# Nanobody design against a KTSC domain-containing protein

The target was a KTSC domain-containing protein from unclassified Acidobacteriota.

Target sequence: MNLPIQYEGFVISGASRVYNFVVPDIHQGIRQFSVNIPSESFRSTHLKFQDGPAISYERVKQELTGELPAHAQLQIGDQDIAEYLERHYPRKHR

Starting nanobody, numbered sequentially along the chain: DVQLVESGGGLVQPGGSLRLSCAASESISSVKFMAWYRQGPGEQRELVAVIALNGDAAYADSVKGRFTISRDNAKNMVYLLMSNLRPEDTAVYYCNRYNSEPWGQGTQVTVSS

All structures and changes in binding here came from computation, not experiment.

## Variant 1

Three CDR2 residues changed: aspartate 56 to tyrosine, alanine 57 to serine and tyrosine 59 to glutamine. Asp56 had rested on the target's Pro4 and hydrogen-bonded to its Ile5 backbone, while Ala57 and Tyr59 had only grazed its Pro4 and Met1, respectively.

The variant ranked worse than the starting design and could not be placed reliably. Tyrosine was perhaps too long to reproduce the aspartate's bond.

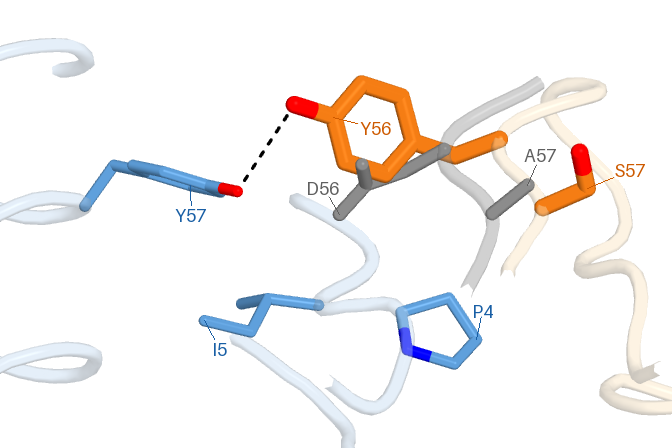
Aspartate 56 to tyrosine and alanine 57 to serine, with old side chains gray, new ones orange and the target's Pro4, Ile5 and Tyr57 blue. The close-ups each come from a single predicted structure, whose polar contacts are dashed; only those that persist from model to model count as bonds in the text.

## Variant 2

The replacements were valine 50 to tyrosine, aspartate 56 to tyrosine and, in CDR3, tyrosine 98 to phenylalanine. Val50 and Asp56 had both contacted the target's Pro4, and Tyr98 its Pro24.

This was a far poorer predicted binder, with no dependable binding geometry. Two new rings may have crowded the target's Pro4.

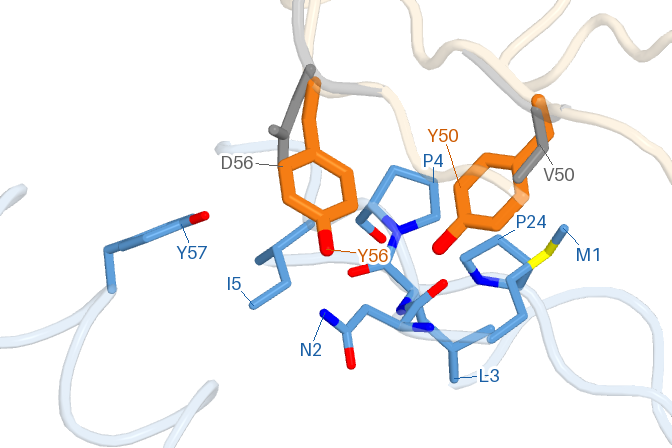
Aspartate 56 to tyrosine and valine 50 to tyrosine, overlaid on the parent's pose near the target's Pro4 and Ile5.

## Variant 3

This variant changed phenylalanine 33 to isoleucine, valine 50 to isoleucine and tyrosine 59 to leucine. Phe33, in CDR1, had nestled among the target's Pro4, Gln6, Val22, Val23, Pro24 and Ile30. Val50 had met the target's Pro4, and Tyr59 had skimmed its Met1.

The combination was predicted to be severely damaging, and its docking was uncertain. Branched isoleucine probably could not cover that largely hydrophobic patch as a flat ring did.

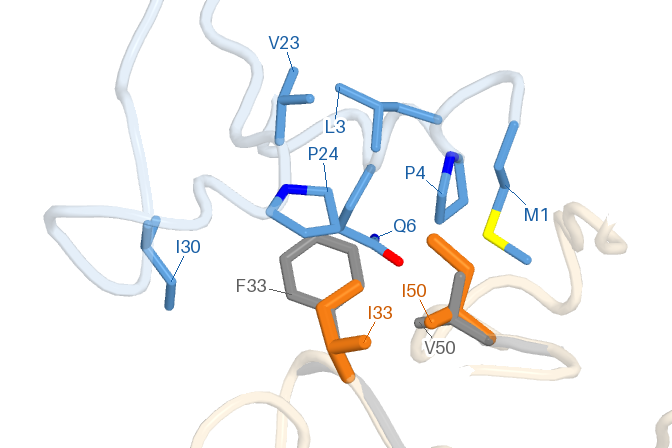
Phenylalanine 33 to isoleucine and valine 50 to isoleucine, overlaid on the parent's pose by the target's Pro4, Pro24 and Ile30.

## Variant 4

Here the changes were asparagine 54 to serine and aspartate 56 to serine. Asn54, in CDR2, had lain against the target's Gln6 and bonded to it through the backbone, and Asp56 had bonded to the target's Ile5.

The pair ranked lower, without a trustworthy model of the complex. Serine is polar but may have been too short to maintain these contacts.

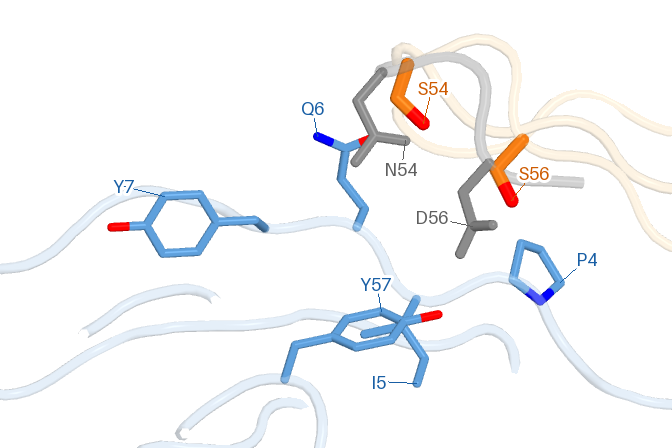
Asparagine 54 to serine and aspartate 56 to serine beside the target's Ile5 and Gln6.

## Variant 5

The replacements were asparagine 54 to aspartate, alanine 58 to glycine and asparagine 99 to glutamine. Asn54 had contacted the target's Gln6, Ala58 in CDR2 its Leu3, and Asn99 in CDR3 had bonded to its Ile26 backbone.

The variant ranked far better and became the parent sequence. Asp54 preserved the Gln6 contacts, Gln99 kept the bond while also leaning on Ile26, and Gly58 brushed the target's Met1, Asn2 and Pro4. The binder's Tyr59 gained a backbone hydrogen bond with the target's Asn2. Losing a methyl group may have let CDR2 settle closer, though no replacement was tested alone.

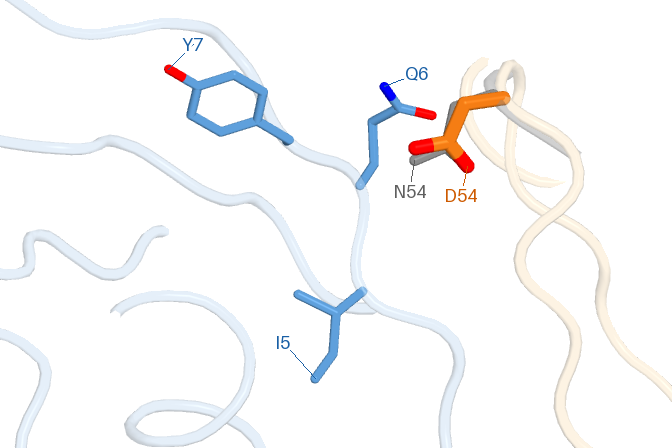
Asparagine 54 to aspartate beside the target's Ile5, Gln6 and Tyr7.

## Variant 6

This variant changed aspartate 54 to tyrosine and glycine 58 to isoleucine. Asp54 had engaged the target's Gln6, and Gly58 had lightly met its N-terminal loop.

The result was computed to be strongly unfavorable, with no reliable placement. Either bulky side chain could have pushed CDR2 away from the target.

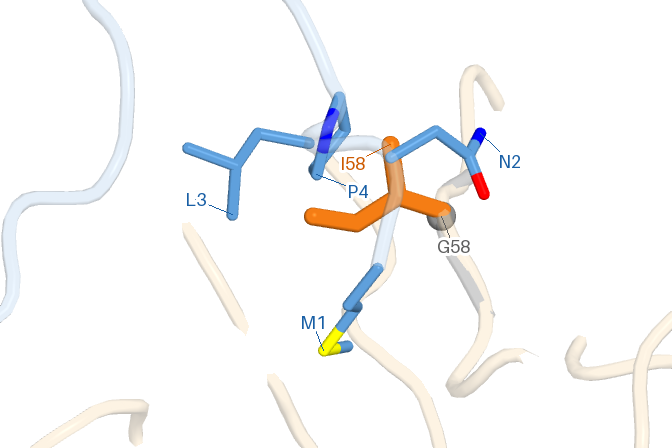
Glycine 58 to isoleucine, overlaid on the parent's pose along the target's Met1 to Pro4.

## Variant 7

The changes were aspartate 54 to threonine, aspartate 56 to arginine and glutamine 99 to leucine. Asp54 and Gln99 had bonded to the target's Gln6 and Ile26. In this parent, Asp56 had hydrogen-bonded to the target's helical Tyr57 as well as its Ile5 backbone.

The variant ranked much lower, and its position on the target was unclear. Arginine swapped a compact hydrogen-bond acceptor for a long, positive donor, a likely mismatch.

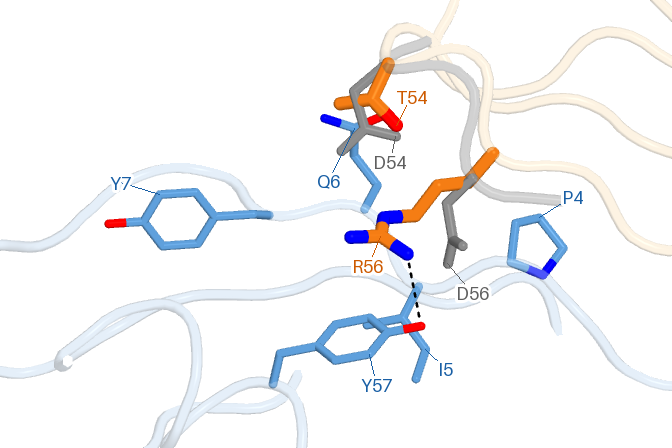
Aspartate 56 to arginine and aspartate 54 to threonine near the target's Ile5, Gln6 and Tyr57.

## Variant 8

Three replacements were combined: phenylalanine 33 to isoleucine, valine 50 to tyrosine and aspartate 56 to serine. All three original residues had touched the target's Pro4, with Phe33 also reaching its Pro24 and Asp56 its Tyr57.

A much poorer predicted binder resulted, lacking a credible docking. Reshaping several neighbors of Pro4 at once probably spoiled the fit around it.

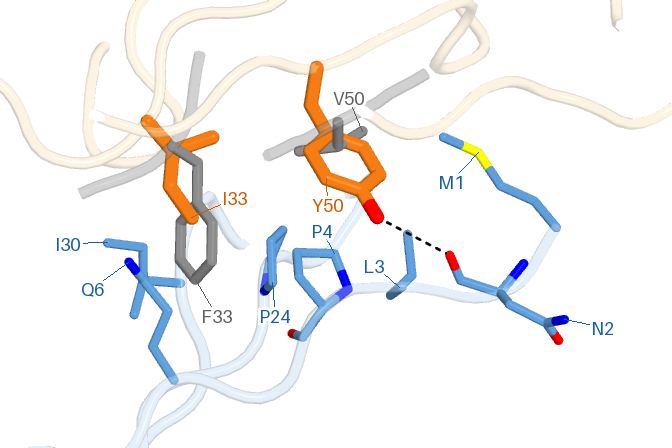
Phenylalanine 33 to isoleucine and valine 50 to tyrosine around the target's Pro4, Pro24 and Ile30.

## Variant 9

This variant changed leucine 53 to serine, glycine 58 to methionine and glutamine 99 to serine. Leu53, in CDR2, had made a backbone bond to the target's Gln6, Gly58 had skirted its N-terminal loop, and Gln99 had bonded to its Ile26.

It ranked far worse and yielded no dependable complex. Serine could in principle make the same backbone bond as leucine, so crowding by Met58 was one plausible cause.

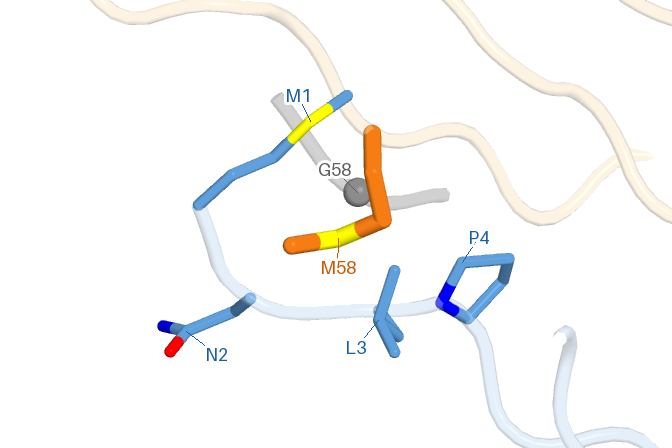
Glycine 58 to methionine beside the target's Met1 to Pro4.

## Variant 10

The replacements were valine 50 to proline, tyrosine 59 to tryptophan and glutamine 99 to serine. Val50 had rested on the target's Pro4, while Tyr59 and Gln99 had bonded to its Asn2 and Ile26.

The set was predicted to be advantageous and became the parent sequence. Pro50 still met Pro4, and Trp59 lay against Asn2 with a backbone-to-backbone bond. The binder's framework Asp61 gained a bond to the target's Met1 backbone, while Ser99 had no lasting contact. A better hold on the N-terminus perhaps outweighed that loss.

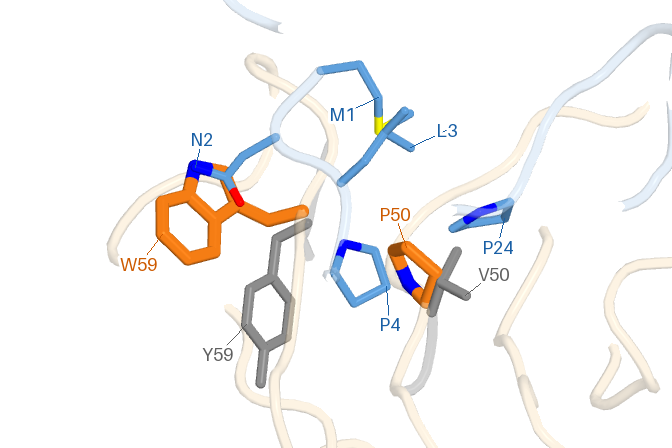
Valine 50 to proline and tyrosine 59 to tryptophan near the target's Asn2 and Pro4.

## Variant 11

Two CDR2 residues changed: alanine 52 to serine and alanine 57 to leucine. Ala52 had sat against the target's Gln6, and Ala57 had grazed its Asn2 and Pro4.

This pair was computed to be highly unfavorable and could not be docked with confidence. Both replacements added volume where there may have been little room.

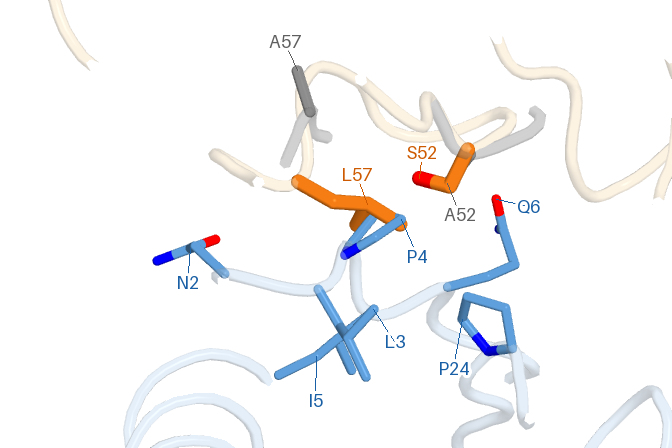
Alanine 57 to leucine and alanine 52 to serine, overlaid on the parent's pose near the target's Pro4 and Gln6.

## Variant 12

The changes were phenylalanine 33 to leucine and isoleucine 51 to valine. Phe33 had covered the patch around the target's Pro4 and Pro24, whereas Ile51 in CDR2 had only brushed Pro4.

The variant ranked far lower, with an uncertain binding mode. Losing the ring seemed the likelier cause, suggesting that hydrophobicity alone was not enough.

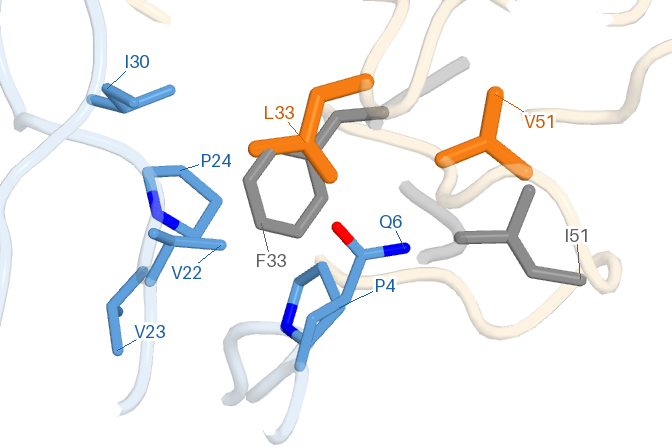
Phenylalanine 33 to leucine and isoleucine 51 to valine by the target's Pro4, Val22 and Pro24.

## Variant 13

In CDR3, the replacements were serine 99 to glutamine and serine 100 to glycine. Neither serine had touched the target consistently.

This was a better predicted binder and became the parent sequence. Gln99 restored the bond to the target's Ile26 backbone, and the binder's Tyr98 gained a bond to that backbone and contact with the target's Gly29. Gly100 made no steady contact, but its flexibility may have helped the loop settle.

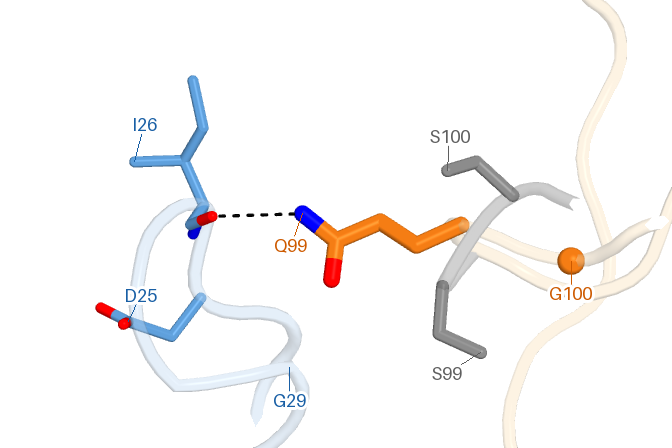
Serine 99 to glutamine and serine 100 to glycine near the target's Asp25, Ile26 and Gly29.

## Variant 14

This variant changed aspartate 56 to glutamate, alanine 57 to isoleucine and tyrosine 98 to aspartate. Asp56 had bonded to the target's Ile5 and Tyr57, and Ala57 had skimmed its Asn2 and Pro4. Tyr98 had lain across the target's Pro24, Asp25 and Gly29 and bonded to its Ile26.

The combination was predicted to be very damaging, leaving no reliable placement. Asp98 gave up a ring and may have been repelled by the target's Asp25.

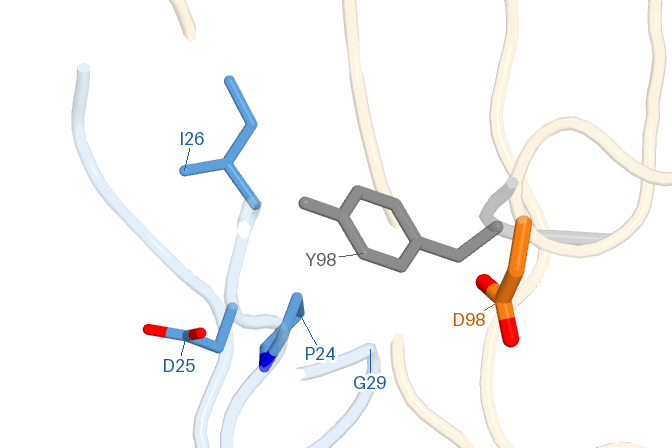
Tyrosine 98 to aspartate, overlaid on the parent's pose by the target's Pro24, Asp25, Ile26 and Gly29.

## Variant 15

The replacements were aspartate 56 to glutamate and tyrosine 98 to phenylalanine. Asp56 had bonded to the target's Ile5 and Tyr57, and Tyr98 to its Ile26 backbone.

The variant ranked worse. Glu56 kept all the aspartate's contacts, although the binder's Ala52 shifted from the target's Gln6 to its Pro4. Phe98 still met the target's Pro24 and Asp25 but lost Gly29 and the Ile26 bond. The missing hydroxyl was a likely cost, though the longer Glu56 may also have nudged CDR2.

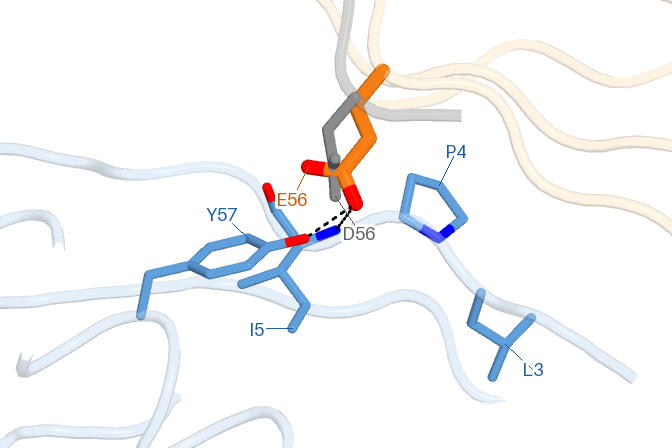
Aspartate 56 to glutamate near the target's Pro4, Ile5 and Tyr57.

## Variant 16

The changes were glycine 58 to methionine, tryptophan 59 to tyrosine and glutamine 99 to threonine. Gly58 had grazed the target's Asn2 to Pro4, Trp59 had held its Asn2, and Gln99 had bonded to its Ile26.

The design ranked much worse and had no convincing docking. Earlier parents had accommodated Tyr59 and a short residue at 99, so suspicion fell mainly on Met58.

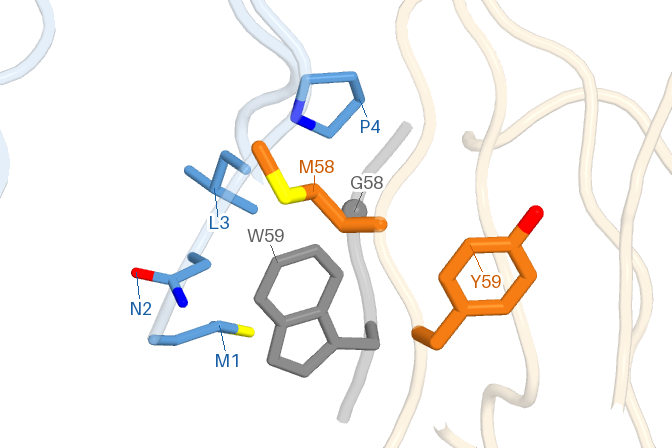
Glycine 58 to methionine and tryptophan 59 to tyrosine along the target's Met1 to Pro4.

## Variant 17

This variant changed phenylalanine 33 to tyrosine, leucine 53 to isoleucine and glycine 58 to arginine. Phe33 had filled the target's hydrophobic patch, Leu53 had bonded to its Gln6, and Gly58 had bordered its N-terminal loop.

The outcome was computed to be strongly unfavorable, with placement again uncertain. A hydroxyl in the patch or a long side chain at 58 could each have been responsible.

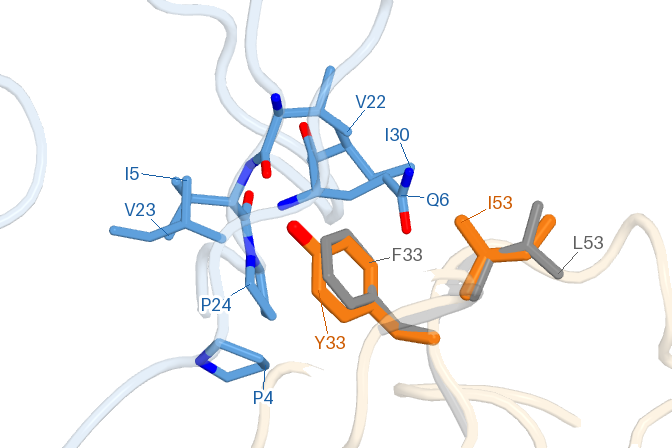
Phenylalanine 33 to tyrosine and leucine 53 to isoleucine, overlaid on the parent's pose near the target's Gln6, Val22 and Pro24.

## The resulting design

Variant 13 was the best overall, ranking far better than the start with a confidently modelled interface. It carried Pro50, Asp54, Gly58, Trp59, Gln99 and Gly100.

Final sequence: DVQLVESGGGLVQPGGSLRLSCAASESISSVKFMAWYRQGPGEQRELVAPIALDGDAGWADSVKGRFTISRDNAKNMVYLLMSNLRPEDTAVYYCNRYQGEPWGQGTQVTVSS

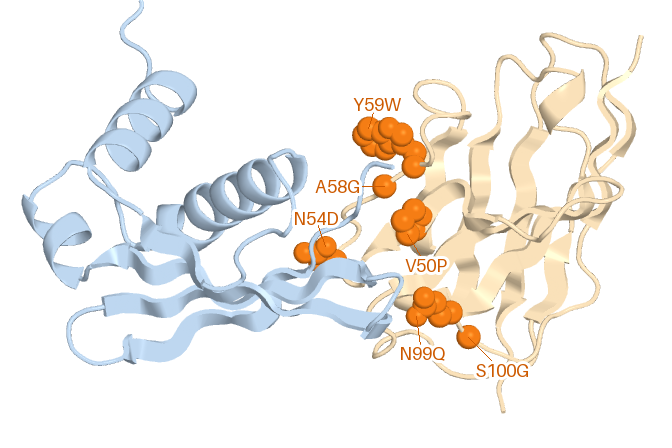
The final complex, with the target pale blue, the binder pale orange and side chains that differ from the start as orange spheres.

## What the predictions favored

The models favored a binder with phenylalanine at 33, covering the patch around the target's Pro4 and Pro24, and Lys32 forming a salt bridge with the target's Glu8. In CDR3, they favored Tyr98 and Gln99, whose polar groups could reach the target's Ile26 backbone.

CDR2 did best when it followed the target's N-terminal segment closely. That meant compact Pro50 on the target's Pro4, Ala52, Leu53 and Asp54 at its Gln6, and Asp56 bonding to its Ile5 and Tyr57. Glycine at binder position 58 appeared to leave room for Trp59 to engage the target's Asn2, while framework Leu47, Ala60 and Asp61 held its Met1.

The predictions argued against bulky side chains at binder positions 50, 54, 57 and 58, and against replacing Phe33, Asp56 or Tyr98. Because every variant combined replacements, these preferences were inferred from patterns rather than isolated effects.